The starting design is a nanobody (VHH) set against the helices of a DUF4142 domain-containing protein from Flavobacterium.

Target: MSPDVTASLDFNSLSSLNESNKKVIDISSIIYKQNKRIPNLDLILKVKEDHQENDRDLKELSKENLIVIPKPFYQLKLNKDSLRNKNSTKYLVKLMIREIDVQIDLLETIKDTTTNADFRSFAAKSSSTLKQNHEDLAMSFNL

Starting nanobody: DVQLQASGGGSVQAGGSLRLSCVASQNIFSFLLIGWYRQVPGSQRERVALIAGDNLVYAGSVEGRFTISRDNAKNSIYLQMNNLKPEDSAVYYCRAITTEGYWGQGTQVTVSS

The two are predicted to dock like this:
């Protein structure tokens, strides 16, 4: 495979990852603002912190590799009826897990296909953290 | 929203072959990732084969036996599974990633000794 094709896939995957990462930060913030007394709030905050660290790591990776990852343009698609439901936190955690799974798939693919050692190292570290996030969220919220 | 429809599962003796198909509801040319995962009851879904741009990525346990391919004109991907083993028995799922992630419904593959 030529370096140009691999670089394009890495760039598109990192761009999609950046968007998904920010969605998880947004969703975790919504959970915190809605109810500061939910069970396992410390886990929600840990997941948010892990994604904030990924955001910083991605910025540093971009600077070191002289690339510009576009600012994501998205709107969270939240179901209004689910937000009014007494189980709204579980609904939001399920959405977080879906985003985390996308991130894991993207990172595992970068890890397996990239020719860039910095991208591979970032992908391995981040994927490991996100697999733990998934497991902890699923267990704690019976998902 | 992308809808994915998987088919082609069934029962086969060890050493046999099956071909899975997955049809997407829209053009698959621009997808970042598209491919197959499988799940054995009591376990998490595991990656089997993916198409990522021009890369084909296989799980080690299926490399050399399984071949993933696509037909962009039919918005379809395929998984040719040869020399099937009992440990390949699972529900197989089609997976696609654009800016969001999508799963198809599973198709059961059962390989008997």
């Amino acid at each position: 495979m030529s370096p140009d094709v691999t670089a394009s896939l890495d760039f598109n995957s990192l761009s999609s990852l950046n968007e998904s990462n920010k969605k998880v930060i947004d969703i975790s913030s919504i959970i915190y603002k809605q109810n500061k007394r939910i069970p396992n709030l410390d886990l929600i905050l840990k997941v948010k912190e892990d994604h904030q660290e990924n955001d910083r790591d991605l910025k540093e990776l971009s600077k070191e590799n002289l690339i510009v990852i576009p600012k994501p343009f998205y709107q969270l698609k939240l179901n209004k009826d689910s937000l009014r439901n007494k189980n709204s936190t579980k609904y939001l955690v399920k959405l977080m897990i879906r985003e985390i799974d996308v991130q894991i798939d993207l990172l595992e693919t970068i890890k397996d296909t990239t020719t860039n050692a910095d991208f591979r190292s970032f992908a391995a570290k981040s994927s490991s953290t996100l697999k733990q996030n998934h497991e902890d969220l699923a267990m704690s919220f019976n998902l | 929203d992308v809808q994915l429809q998987a088919s082609g599962g069934g029962s086969v003796q060890a050493g046999g072959s099956l071909r899975l198909s997955c049809v997407a509801s829209q053009n698959i040319f621009s997808f970042l990732l598209i491919g197959w995962y499988r799940q054995v009851p009591g376990s998490q879904r595991e990656r089997v084969a993916l198409i990522a741009g021009d890369n084909l990525v296989y799980a080690g346990s299926v490399e050399g036996r399984f071949t993933i391919s696509r037909d962009n004109a039919k918005n379809s991907i395929y998984l040719q599974m040869n020399n099937l083993k009992p440990e390949d028995s699972a529900v197989y799922y089609c997976r696609a990633i654009t800016t969001e992630g999508y799963w198809g419904q599973g198709t059961q593959v059962t390989v008997s000794s």

All structures and binding outcomes here are computed, not measured. Numbering runs sequentially along each chain, with no antibody scheme.

The binder centres on the target's Asp105, which forms a salt bridge with Arg95 of CDR3 and a hydrogen bond with framework Tyr37. The binder's Leu33 and Ile97 pack around this site, while its Arg47 and Glu100 pair with the target's Asp112 and Lys77. Each mutant is made from the best design so far, the template, and compared with it.

## Mutant 1

With L33Q, G53L and T99S in place, the binder is predicted to fall far short of the template. Its Leu33, in CDR1, packs against the target's Asp105, Leu106 and Thr109, whereas Gly53 only grazes target Leu9 and Thr99 lies at the edge. The mutant has no reliable pose, and the three effects cannot be separated.

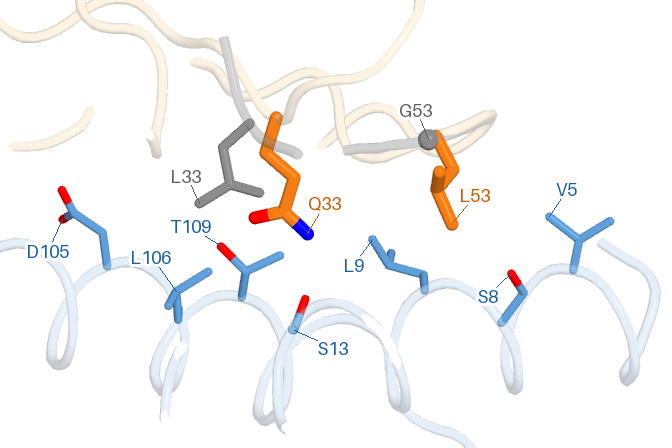
L33Q and G53L overlaid on the earlier pose near target Leu9, Asp105, Leu106 and Thr109, with old side chains gray, new ones orange and target residues blue. Throughout, dashed lines are the polar contacts of just the one model drawn; a bond that most other predictions lack is treated as absent in the text.

## Mutant 2

The L32K, E100A, G101R mutant is predicted to be much the weaker binder, with no dependable placement. In the template, Leu32 rests on target Asn12, Glu100 pairs with target Lys77, and the backbone of Gly101 hydrogen-bonds to target Arg98. Removing an acid and adding two bases may suit those positive neighbours poorly.

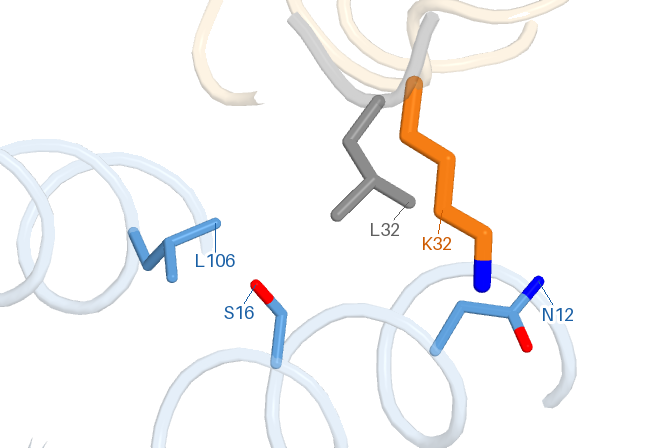
L32K overlaid on the earlier pose, with target Asn12, Ser16 and Leu106.

## Mutant 3

Carrying L33Q, N55Y and E100D, the modelled complex appears far less stable than the template's. Besides making position 33 polar, this enlarges the CDR2 residue lying on target Met1 and Thr113 and shortens the acid that reaches target Lys77. No convincing pose emerges to show which matters.

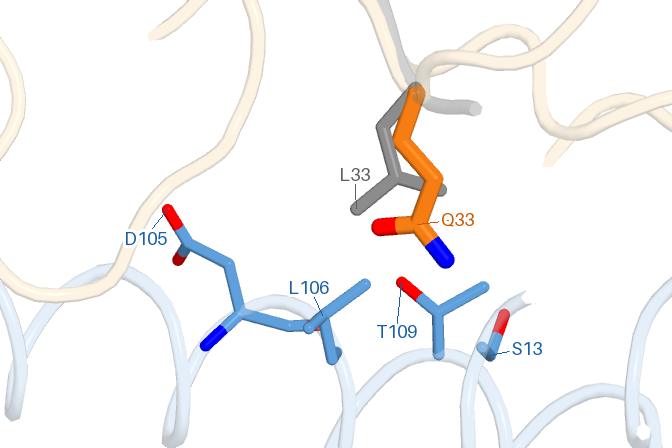
L33Q overlaid on the earlier pose, with target Ser13, Asp105, Leu106 and Thr109.

## Mutant 4

With only L33Q in place, the binder is expected to underperform the template badly. It has no reliable pose, which suggests that, among its present neighbours, glutamine cannot replace leucine's packing on target Asp105, Leu106 and Thr109. This substitution could be enough to account for mutants 1 and 3.

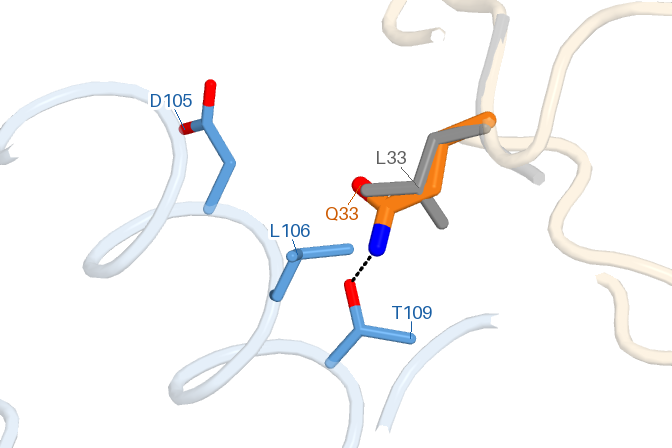
L33Q beside target Asp105, Leu106 and Thr109.

## Mutant 5

The G53R mutant is a weaker binder in the prediction. Where CDR2's glycine grazed target Leu9, arginine forms salt bridges with target Glu19 and Glu99 but approaches the like-charged Lys23. The pose shifts, and binder Asp54 leaves target Val5. The new ion pairs apparently do not repay these costs.

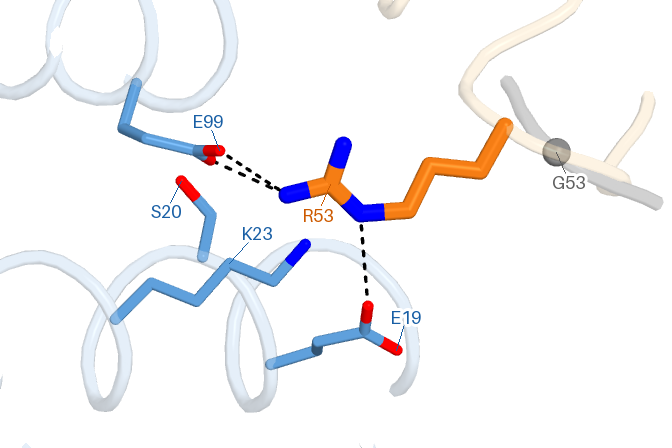
G53R with the old binder overlaid on the new pose, near target Glu19, Lys23 and Glu99.

## Mutant 6

Carrying R95L, the complex is computed to be far less stable, and the binder's position becomes uncertain. Leucine cannot make arginine's salt bridge with target Asp105, so that carboxylate probably needs a positive partner.

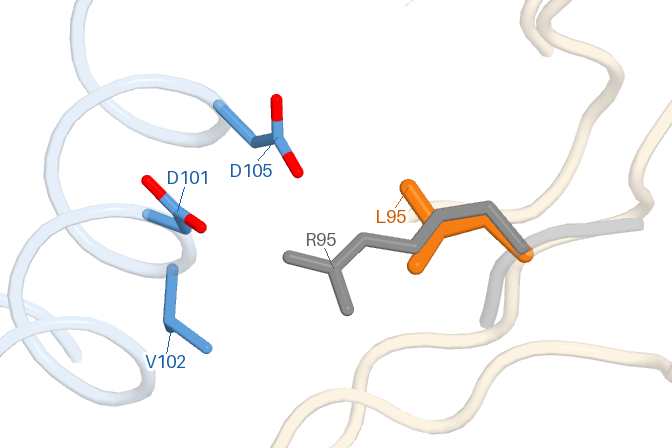
R95L overlaid on the earlier pose, with target Asp101, Val102 and Asp105.

## Mutant 7

With L33Y, D54S and R95W in place, the binder is predicted to trail the template by a wide margin, without a settled pose. Large rings replace two binder residues that meet target Asp105, and the residue on target Val5 shrinks. Loss of the Arg95 charge may suffice, as in mutant 6.

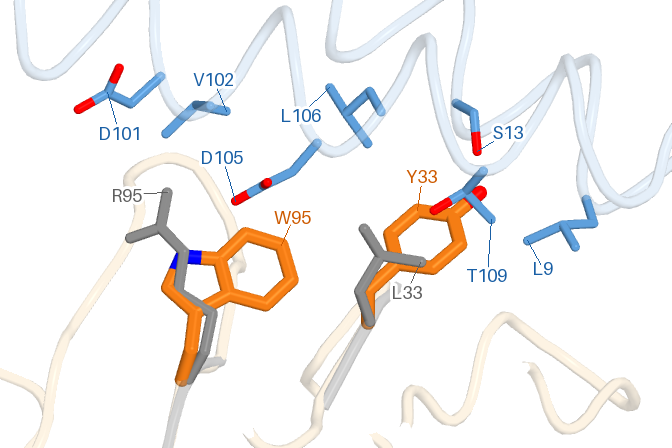
L33Y and R95W overlaid on the earlier pose, with target Val102, Asp105, Leu106 and Thr109.

## Mutant 8

The L50F, N55Q, G101S mutant is expected to bind much more weakly. All three side chains grow where the template meets the target: Leu50 brushes Thr109, Asn55 lies on Met1 and Thr113, and Gly101 bonds to Arg98. Crowding is plausible, but there is no trustworthy pose to confirm it.

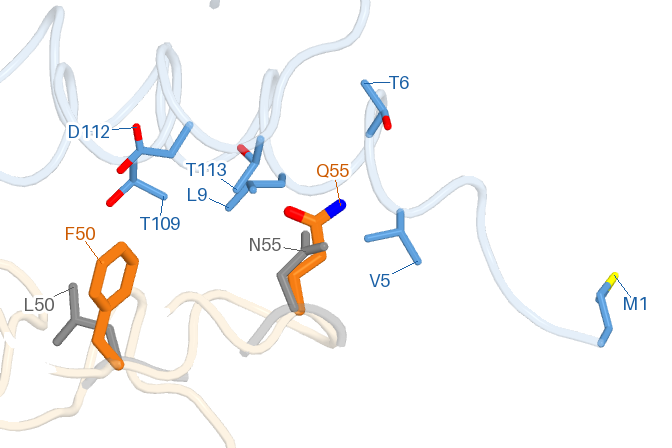
N55Q and L50F, with target Met1, Thr109 and Thr113.

## Mutant 9

Carrying L32I, L33Q and N55K, the modelled complex appears more stable, and this mutant becomes the template. The binder's Gln33 trades leucine's packing for a hydrogen bond to target Thr109. Lys55 packs on target Thr113 and bonds to its backbone, while Ile32 touches target Asn12 and its surroundings more lightly than leucine did.

Elsewhere, binder Arg47 gains packing on target Glu108 and a hydrogen bond to Thr109, binder Leu50 settles onto Thr109, and binder Asp54 leaves target Val5. Since L33Q alone fared so poorly, glutamine evidently depends on one or both companions.

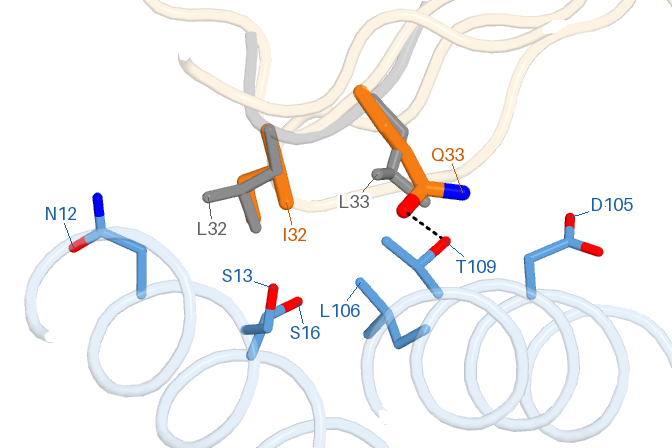
L32I and L33Q, with target Asn12, Ser13, Leu106 and Thr109.

## Mutant 10

With Q33R in place, the binder is predicted to fall well below the new template and has no reliable pose. Although target Asp105 is nearby, arginine may be too long to reproduce glutamine's hydrogen bond to target Thr109.

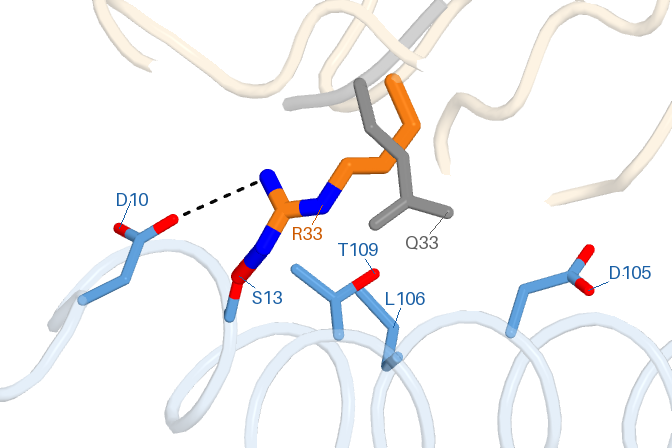
Q33R beside target Asp105, Leu106 and Thr109.

## Mutant 11

The Q33L, K55N, T99S mutant is much the weaker binder by computation. Its Leu33 regains the original packing but cannot hydrogen-bond to target Thr109, and Asn55 stays on target Thr113 without the backbone bond. Binder Arg47 and Leu50 lose their packing on target Glu108 and Thr109, while position 99 still just grazes target Lys23. Ile32 remains, so it seems unlikely to explain the earlier gain alone.

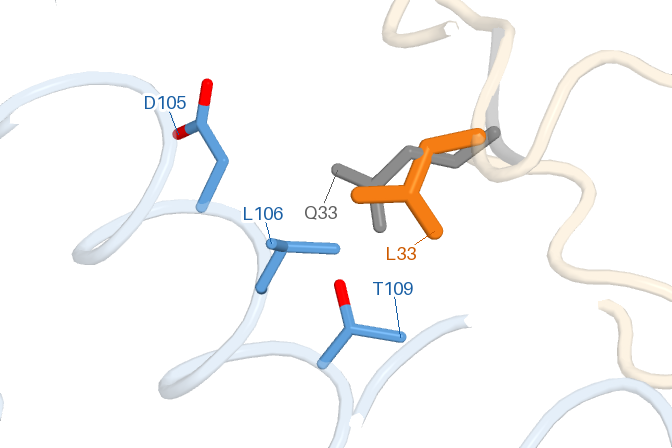
Q33L beside target Asp105, Leu106 and Thr109.

## Mutant 12

Carrying Q33T, the complex is predicted to be far less stable, with no clear binding position. Threonine is polar but short and branched, and may not reach target Thr109 as glutamine does. Polarity alone seems insufficient here.

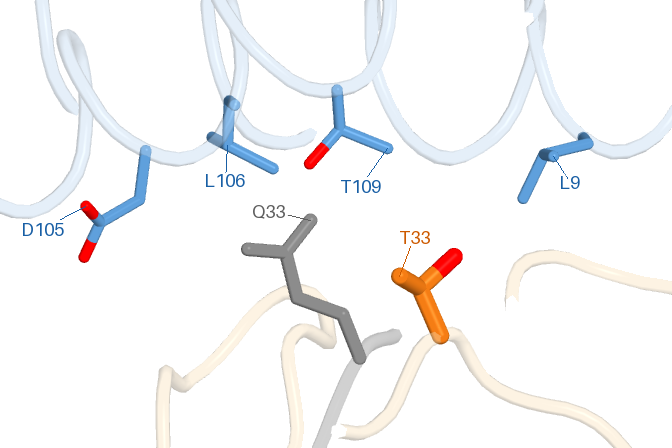
Q33T beside target Leu9, Asp105, Leu106 and Thr109.

## Mutant 13

With L50I in place, the binder is predicted to outbind the template, and the substitution is carried forward. Leucine at this CDR2 position packed on target Thr109, whereas isoleucine only skims it. The contacts do not explain the gain.

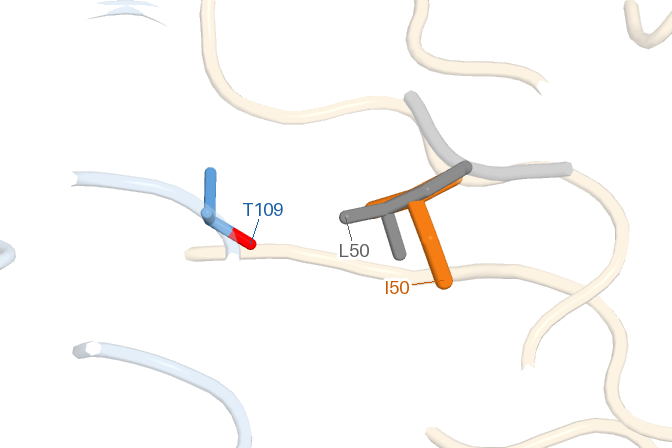
L50I beside target Thr109.

## Mutant 14

The R95Y mutant is expected to be a far weaker binder. Tyrosine still packs on target Asp105, but a hydrogen bond replaces the salt bridge. Binder Arg47 gains a bond to the Asp105 backbone and binder Ile50 packs on target Thr109, while binder Ile97 loses its packing on Asp105. As with R95L and R95W, the missing charge is the likely cost.

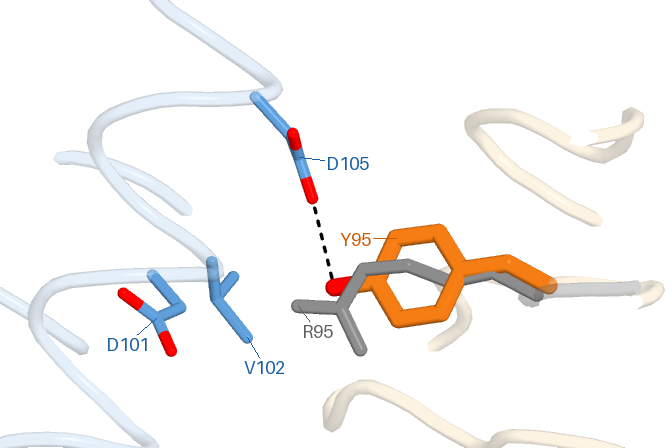
R95Y beside target Asp101, Val102 and Asp105.

## Mutant 15

Carrying T99S, the modelled complex appears about as stable as the template, which keeps its threonine. That CDR3 residue only brushes target Glu19 and Lys23, and serine still brushes Lys23. The methyl group seems dispensable, which points to the other substitutions in mutants 1 and 11.

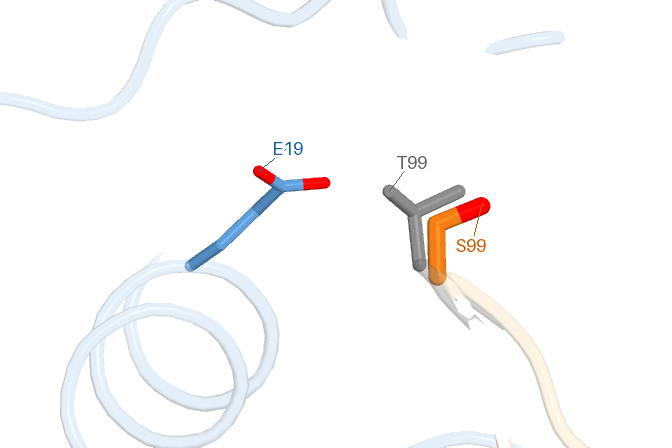
T99S beside target Glu19.

## Mutant 16

With K55L, I97Y and E100D in place, the binder is predicted to underperform the template greatly. In the template, Lys55 lies on target Thr113, Ile97 packs on target Val102, Asp105 and Leu106, and Glu100 now only grazes target Lys77 and Val102. Tyrosine might crowd the central patch, but the pose is unreliable and no substitution is isolated.

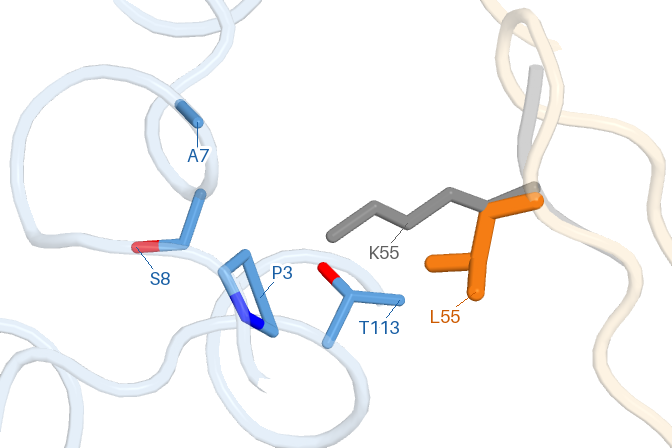
K55L overlaid on the earlier pose, with target Pro3, Ala7, Ser8 and Thr113.

## Mutant 17

The K55Y mutant is computed to bind far more weakly and finds no dependable pose. A rigid, neutral ring replaces the lysine on target Thr113. Every other residue tried here is also uncharged, so lysine's charge or flexible reach may be what suits the site.

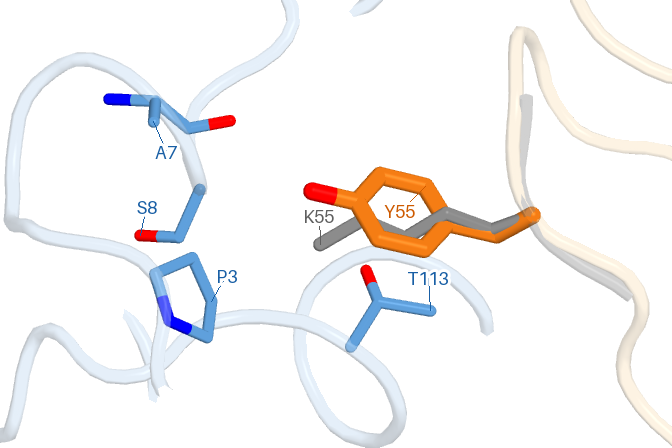
K55Y overlaid on the earlier pose, with target Pro3, Ala7, Ser8 and Thr113.

## The best design and what the target wants

Mutant 13 is the best overall, carrying L32I, L33Q, L50I and N55K. It has a confidently modelled interface and is predicted to bind far better than the starting design.

Final nanobody: DVQLQASGGGSVQAGGSLRLSCVASQNIFSFIQIGWYRQVPGSQRERVAIIAGDKLVYAGSVEGRFTISRDNAKNSIYLQMNNLKPEDSAVYYCRAITTEGYWGQGTQVTVSS

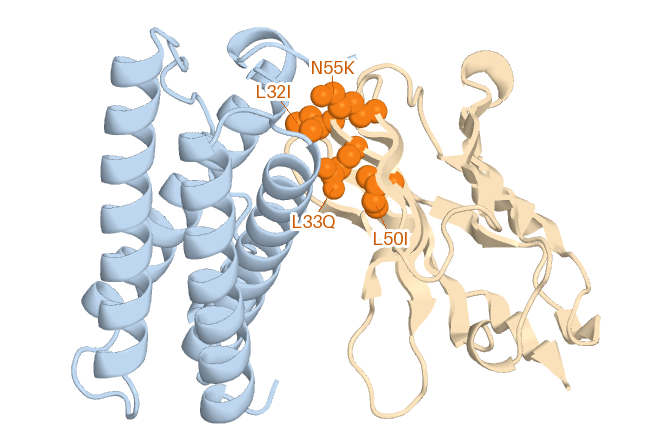
The whole final complex, with the target pale blue, the binder pale orange and side chains that differ from the start as orange spheres.

The predictions favor a binder built around the target helix bearing Asp105, Thr109 and Thr113. Asp105 wants the positive charge of binder Arg95, with Tyr37 hydrogen-bonding alongside and Ile97 covering the adjacent target Val102 and Leu106. Thr109 takes hydrogen bonds from binder Gln33 and Arg47, but glutamine is favored only in company, here with Ile32 on target Asn12 and Ser13 and Lys55 on Thr113. Isoleucine is preferred to leucine at binder position 50, Val57 rests on target Asp112, and binder position 99 accepts threonine or serine.

The predictions argue against an uncharged residue at binder position 95, arginine or threonine at 33, tyrosine at 55, and arginine at 53, whose new salt bridges come with a shifted pose.